User: A lone tryptophan sits among the acidic and nonpolar side chains of a site on a putative acetyltransferase from Actinomycetes. What does that surface want from a 94-residue minibinder?

Target sequence: MRAAHPTVREFTRADWPWLSAWYADETLNEQLGPLDQEWLDHVLADDTGVELVVALDGAPVASIGCVWADGHTENDHTVTALAVDPGRRRQGLATLALEAALGWPGHPPAAGWRAYVDLANLPALAFFRRRGWLDLGVADDMRTFRWPGPAVSQQ

Starting binder: NSISPPRFFYKLGKLLRKLRKGAESGELSEEEIADILYDAFMEFHERYLPDREPDEEILSSIASLIASLVKNADTKIEFARFKAQRLIREYVKQ

This is the structural model for those sequences.
Amino acid sequence: MRAAHPTVREFTRADWPWLSAWYADETLNEQLGPLDQEWLDHVLADDTGVELVVALDGAPVASIGCVWADGHTENDHTVTALAVDPGRRRQGLATLALEAALGWPGHPPAAGWRAYVDLANLPALAFFRRRGWLDLGVADDMRTFRWPGPAVSQQ
Amino acid sequence: NSISPPRFFYKLGKLLRKLRKGAESGELSEEEIADILYDAFMEFHERYLPDREPDEEILSSIASLIASLVKNADTKIEFARFKAQRLIREYVKQ
């Protein structure tokens, strides 16, 4: 059996040209953007989370925003953004990228992951349901999805 | 130099975490948190919607809701940030 083998790494300043070019896509920009220099400076300096790049054969296919658990009231990490190359939609890249990002070894420990989805965003609701994220219900017109973290036991 | 809506929401997340810590320490009341958030949302309006008269009642209602979420220890801060993001995006569309 063969599967695509993504690589995952932190976003860097060298990634800005291609990521900003993706945001010329109207749909992506409306959902997640617009991006500017101030966003770039924040992501590069932020120590409360990470922006990850998922690549296939050295070519970026997705950028994923993550905010880390704080060990106090936030025991889960949060996926805050999932941008897929707008020229490569409908190739299963969102699933591949999300799974690769969650598996990135640089994340600090957490109990699991969360995503918050507006009830009007039917494609995102379907996406998390199809991936088997636990549906924790609705509050304030948003649905919370949860992915439990790995067991803490060492093998 | 300009602030985009997504950039504001990243900055908002850091602000909400500071406000949560202030609430936990007893330094900030829910009303003080709402006042700080109202000022941040008004600054956003003045920067992004300079030709539009701000709706102070709506912005105050958003600030009060988010302050209540921040004050509630059971509410995840990222939930509050995403809720604020949704409400502010809807406010912009008016």

Expert: Every structure and binding outcome here is a computer prediction, with nothing measured. In the starting model, binder helix 1 lies against that tryptophan, the target's Trp39, while binder helix 4 covers the target's Tyr116 and Met142.

User: What happens if the binder gets P5Y and F79H?

Expert: The pair is predicted to be deleterious, so the start remains the current lead. Binder Pro5 rests on target Pro34, and binder Phe79 nestles among target Tyr116, Ala139, Asp140 and Met142. The new design has no reliable placement, and neither change can be blamed alone.

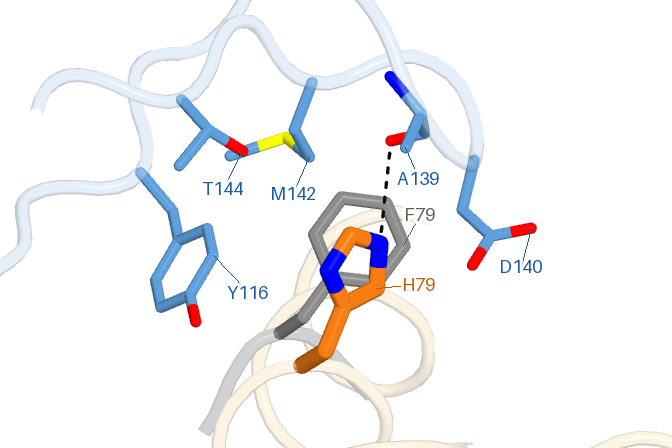
F79H near target Tyr116 and Met142, with the old side chain gray, the new one orange and target residues blue. Each close-up shows one of several predicted models, with close polar atoms joined by dashes; the text counts only contacts that most of the models share.

User: And P5N with R7S?

Expert: This design is predicted to be beneficial and becomes the current lead. Binder Asn5 only grazes target Gly33 and Pro34. Binder Ser7 gives up arginine's salt bridge to target Glu38 but hydrogen-bonds to target Asp36 and the Trp39 backbone, while binder Pro6 gains contact with target Leu35 and Trp39. A smaller side chain may let helix 1 settle closer, though the changes are not separated here.

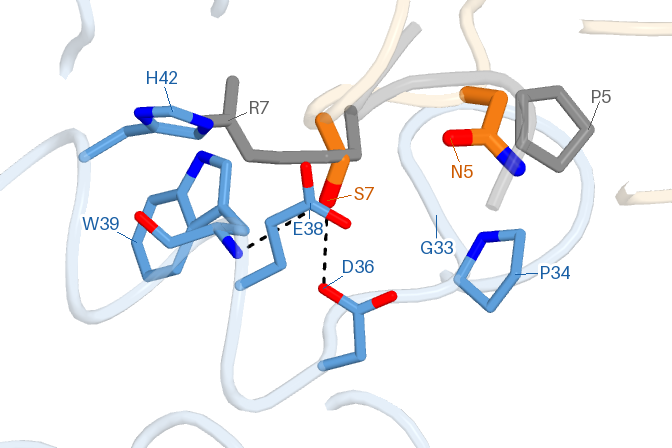
R7S and P5N beside target Pro34, Asp36, Glu38 and Trp39.

User: What about F79R and R81Y?

Expert: They are predicted to be strongly deleterious and are dropped. In the current lead, binder Arg81 merely brushes target Thr80, whereas Phe79 fills a largely nonpolar patch. A charge may suit that patch poorly, but there is no dependable complex to check.

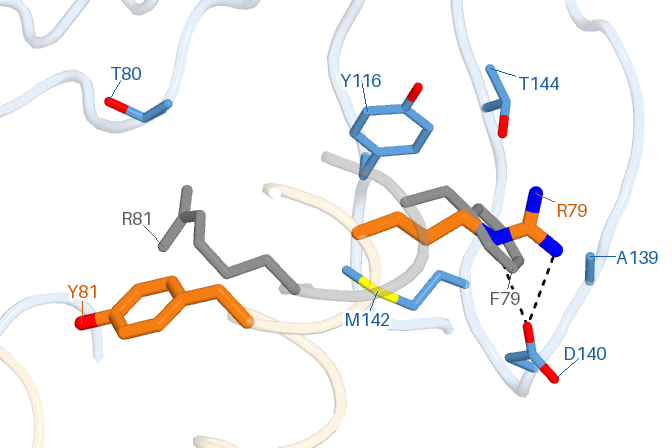
F79R and R81Y with target Thr80, Tyr116 and Met142.

User: How do S2H and N5S fare?

Expert: The prediction is neutral, and the current lead stays. Binder Ser2 loses its faint contact with target Gln31 and Leu32, as does position 5 with target Gly33 and Pro34. Binder Tyr10 also loses a hydrogen bond to the target's His42 backbone, apparently at little net cost.

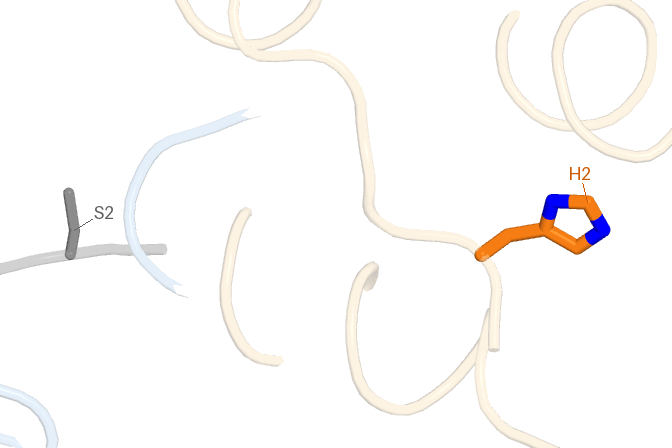
S2H, with the old binder laid onto the new pose and no target residue near enough to draw.

User: And R47L with I77L?

Expert: Together they are predicted to be deleterious, so neither is kept. Binder Arg47 forms a salt bridge with target Glu38, and the backbone of binder Ile77 hydrogen-bonds to target Glu74. Neither leucine keeps a stable contact, and helix 1's contacts also shift. Either loss could matter.

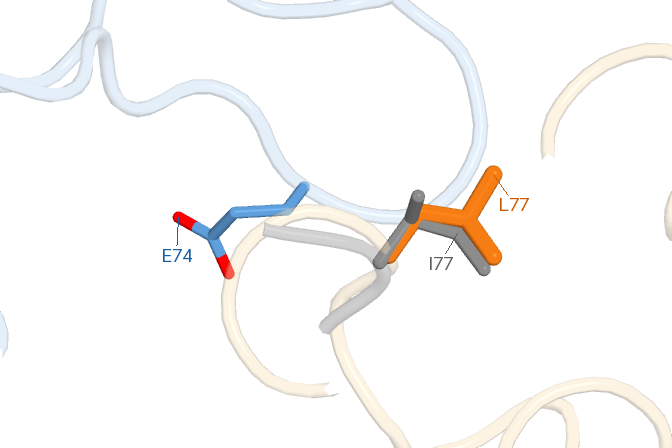
I77L next to target Glu74.

User: What does K11L do?

Expert: It is predicted to be neutral and is not carried forward. Leucine still leans on target His42 but cannot form lysine's salt bridge to target Glu38. New contacts may compensate, including a hydrogen bond from binder Tyr48 to that glutamate and a salt bridge from binder Lys93 to target Glu30.

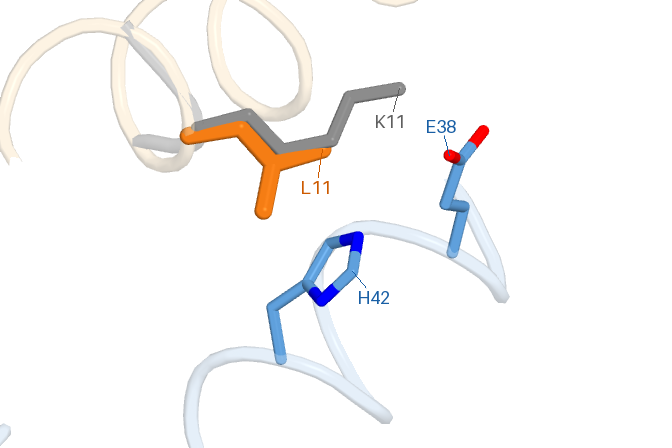
K11L beside target Glu38 and His42.

User: And F79I?

Expert: A strongly deleterious effect is predicted, and binder Phe79 stays. The design cannot be placed with confidence. Isoleucine is also hydrophobic, so the patch at target Tyr116 and Met142 probably needs the reach and flat shape of the phenyl ring.

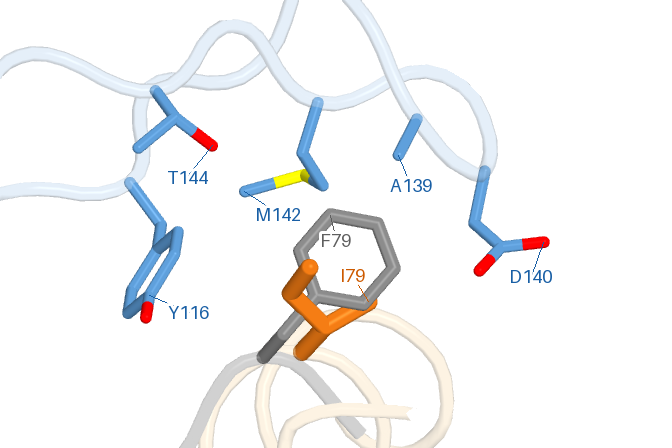
F79I among target Tyr116, Ala139, Asp140 and Met142.

User: What about S7Q with R89S?

Expert: This pair is predicted to be strongly deleterious and is set aside. Binder Arg89 has no consistent partner in the current lead, while Ser7 hydrogen-bonds to target Asp36 and Trp39. Crowding by the longer glutamine seems the likelier cause, but it is not isolated and no trustworthy structure emerges.

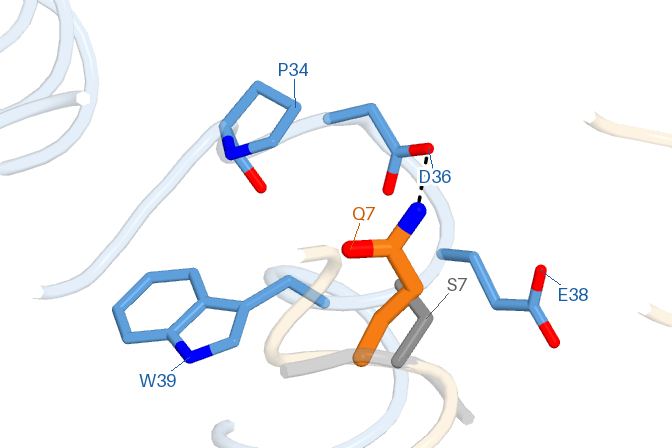
S7Q near target Asp36, Glu38 and Trp39.

User: How does S2V compare?

Expert: It comes out neutral in the prediction, leaving the current lead in place. Valine loses serine's light touch on target Gln31 and Leu32, and binder Arg89 gains a hydrogen bond to the target's Glu30 backbone. As with histidine, this loop position seems to matter little.

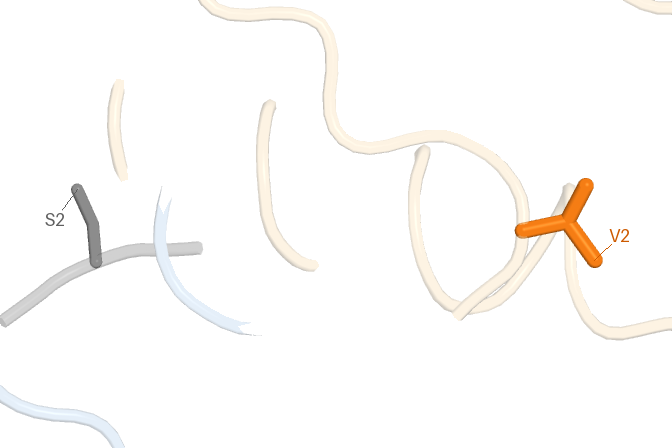
S2V, with the old binder overlaid on the new pose and no target residue within drawing range.

User: And Y10Q with F79H?

Expert: The combination is predicted to be strongly deleterious and is discarded. Binder Tyr10 lies against target His42, Val43 and Asp46, hydrogen-bonding to Asp46 and the His42 backbone. Replacing it along with Phe79 may weaken both helices' hold at once, though the new arrangement is too uncertain to read.

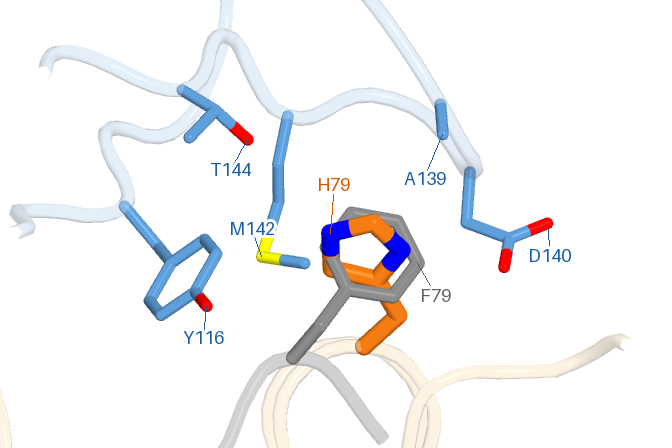
F79H facing target Tyr116, Asp140 and Met142.

User: What do F79R and F82K do?

Expert: They are predicted to be strongly deleterious, and the current lead stands. Both binder phenylalanines press against target Tyr116 and Met142. Flexible, charged side chains presumably replace that nonpolar surface badly, and no convincing bound position results.

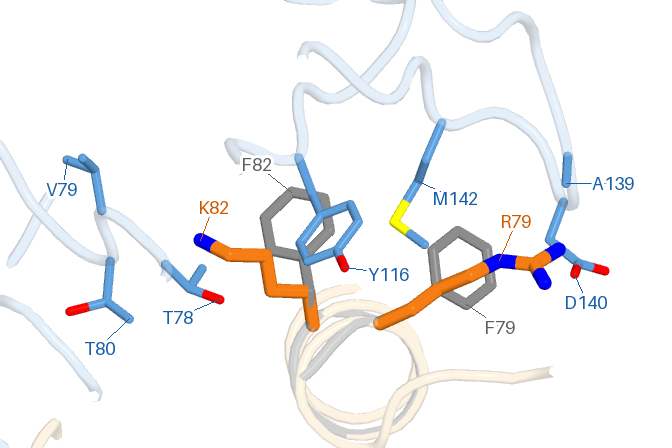
F79R and F82K, laid onto the earlier design's pose, with target Thr78, Tyr116 and Met142.

User: What about K76P and R86K?

Expert: These are predicted to be beneficial, and both join the current lead. Binder Pro76 keeps contact with target Glu74 and loses a hydrogen bond to the target's Thr73 backbone, but removes a positive charge beside target Arg114. Binder Lys86 still touches target Asp118, without arginine's salt bridge to it or contacts with target Asp141. Less repulsion or a stiffer loop might outweigh those losses, though neither change is tested alone.

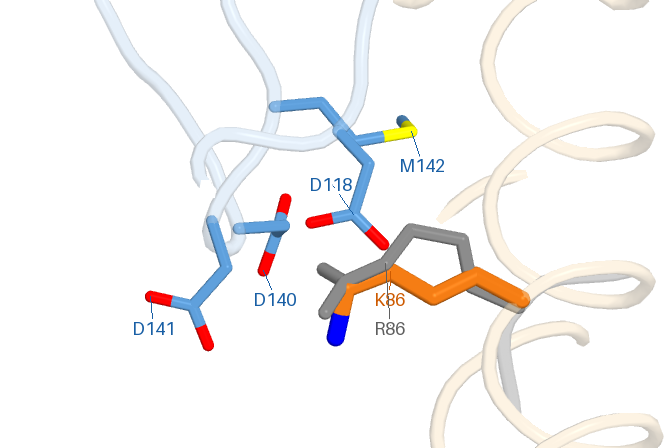
R86K beside target Asp118 and Asp141.

User: And F79T?

Expert: Threonine is predicted to be strongly deleterious and is not kept. The model finds no reliable fit. A short, polar side chain probably cannot span the space from target Tyr116 to Met142 as the ring does.

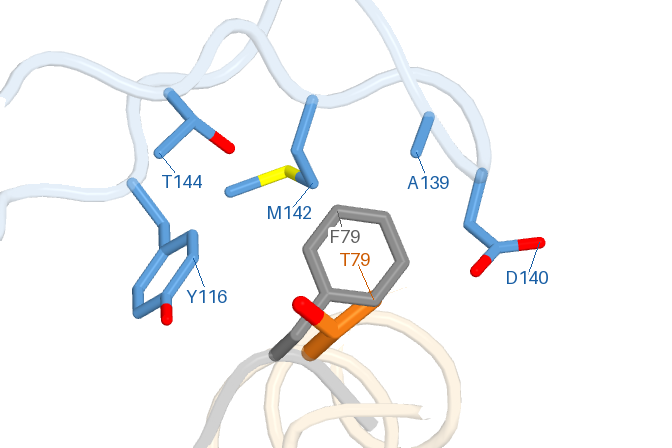
F79T with target Tyr116, Ala139 and Met142.

User: How does E78R fare?

Expert: The prediction is strongly deleterious, so binder Glu78 remains. It fits against target Val67 and Thr78, and its backbone hydrogen-bonds to target Glu74. Arginine may be too bulky, or repelled by nearby target Arg114, but without a credible complex both ideas are inferences.

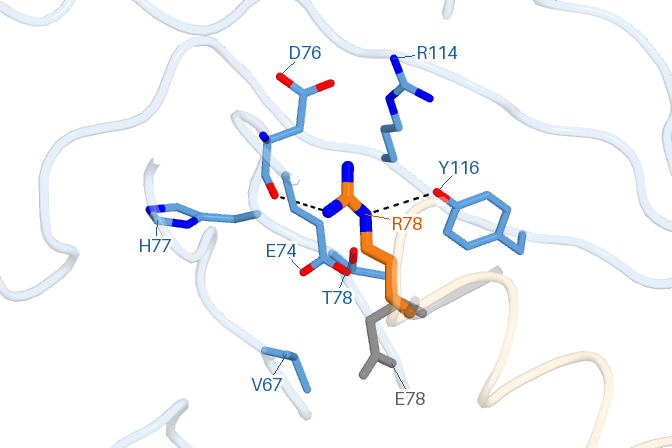
E78R near target Val67, Glu74, Thr78 and Arg114.

User: What does N5P do?

Expert: It is predicted to be strongly beneficial, and this design, with the starting proline restored, becomes the current lead. Binder Asn5's hydrogen bond to target Asp36 gives way to proline resting on target Pro34. Binder Ser4 now touches Pro34 too and hydrogen-bonds to its backbone, and binder Ile3 reaches target Glu38. Proline suits a helix's first turn and may steady this segment. That hints that R7S drove the earlier paired gain.

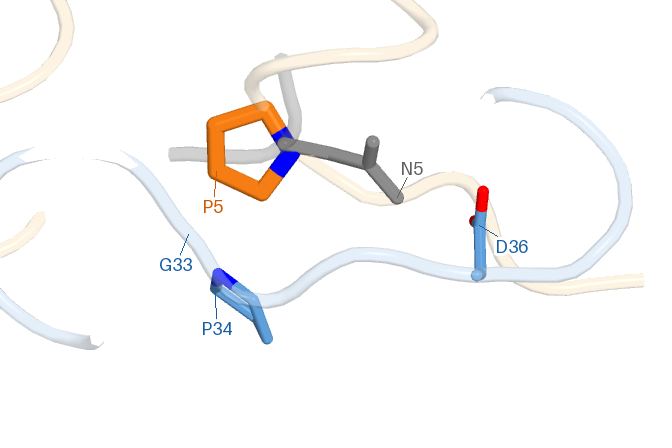
N5P beside target Gly33, Pro34 and Asp36.

User: And K11R with F79I?

Expert: This design is predicted to be strongly deleterious and is dropped. Binder Arg11 keeps the salt bridge to target Glu38 but leaves target His42. Binder Ile79 touches only target Tyr116, losing Ala139, Asp140 and Met142. Given its earlier result alone, F79I probably accounts for much of the decline.

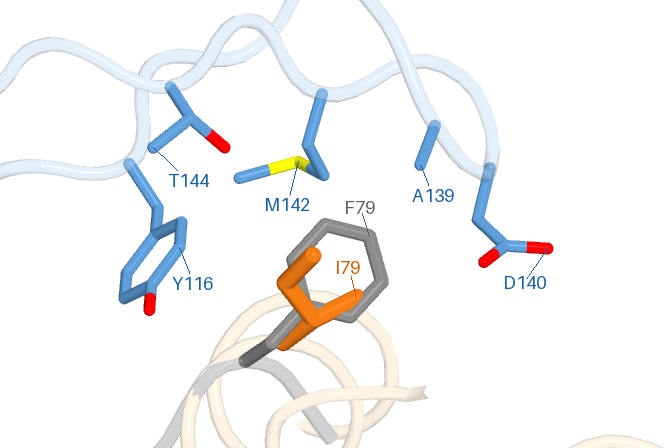
F79I against target Tyr116, Asp140 and Met142.

User: What about F82H?

Expert: It is predicted to be deleterious, so binder Phe82 stays. Histidine still meets target Tyr116 and Met142 and adds a hydrogen bond to the Tyr116 backbone, but loses target Val117. The bond apparently does not repay the switch to a smaller, more polar ring.

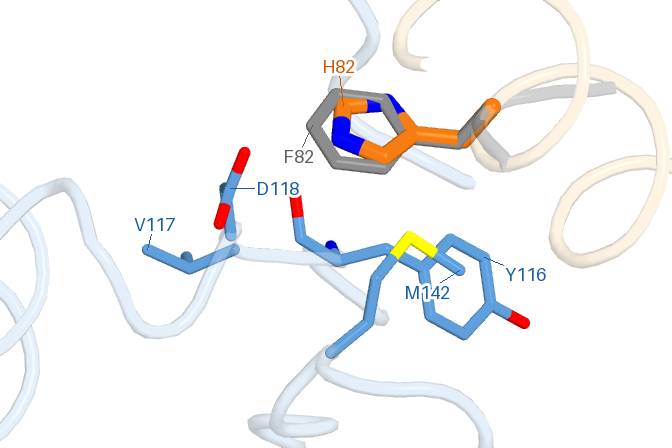
F82H with target Tyr116, Val117 and Met142.

User: And F79I alone on the current lead?

Expert: The change is predicted to be strongly deleterious and is not adopted. Isoleucine reaches target Tyr116 and Asp140 but not Ala139 or Met142, and binder Arg17, Pro76 and Glu78 lose contacts with target Glu74. New salt bridges elsewhere do not appear to make up for the poorer fit.

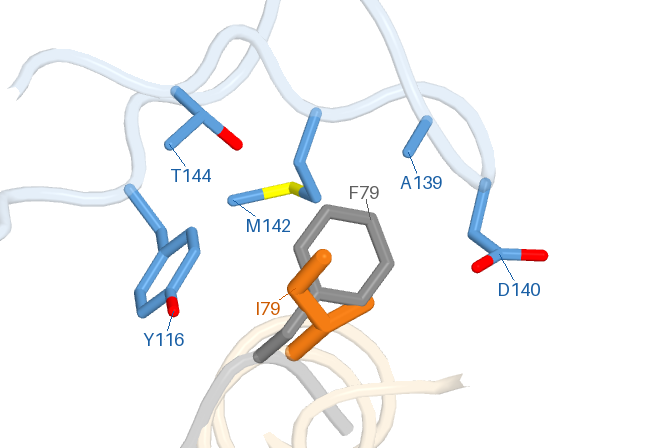
F79I near target Tyr116, Ala139, Asp140 and Met142.

User: Which design is best overall?

Expert: The one carrying R7S, K76P and R86K, with Pro5 as in the start. Its predicted binding is far better than the starting design's.

Its sequence: NSISPPSFFYKLGKLLRKLRKGAESGELSEEEIADILYDAFMEFHERYLPDREPDEEILSSIASLIASLVKNADTPIEFARFKAQKLIREYVKQ

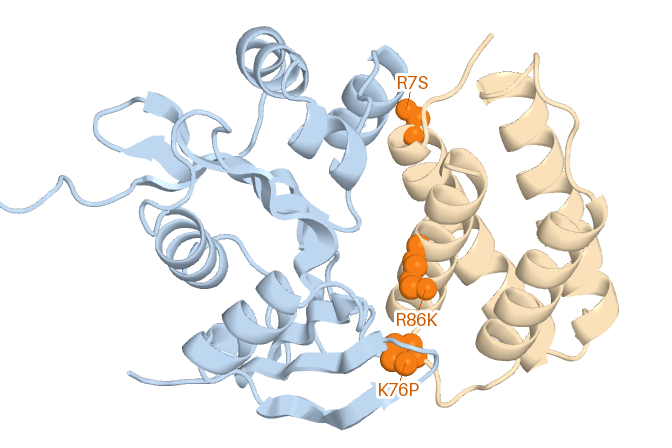
The whole final complex, with the target pale blue, the binder pale orange and side chains that differ from the start as orange spheres.

User: So what does this target want from a binder?

Expert: On binder helix 4, the predictions favor phenylalanines at 79 and 82 over target Tyr116 and Met142. Every design replacing Phe79 fares worse, even with hydrophobic isoleucine. Nearby, they favor binder Glu78 against target Val67 and Thr78, with backbone hydrogen bonds from binder positions 77 and 78 to target Glu74. Binder Pro76 and Lys86 are supported only as a pair.

On helix 1, they favor Pro5 against target Pro34 and probably a small hydrogen-bonding Ser7 by target Asp36 and Trp39. Binder Tyr10 and Arg47 look worth keeping, though neither is changed alone, while positions 2 and 11 appear tolerant. The predictions argue against short, polar or charged replacements at 79, histidine at 82, arginine at 78 and, less certainly, long side chains at 7.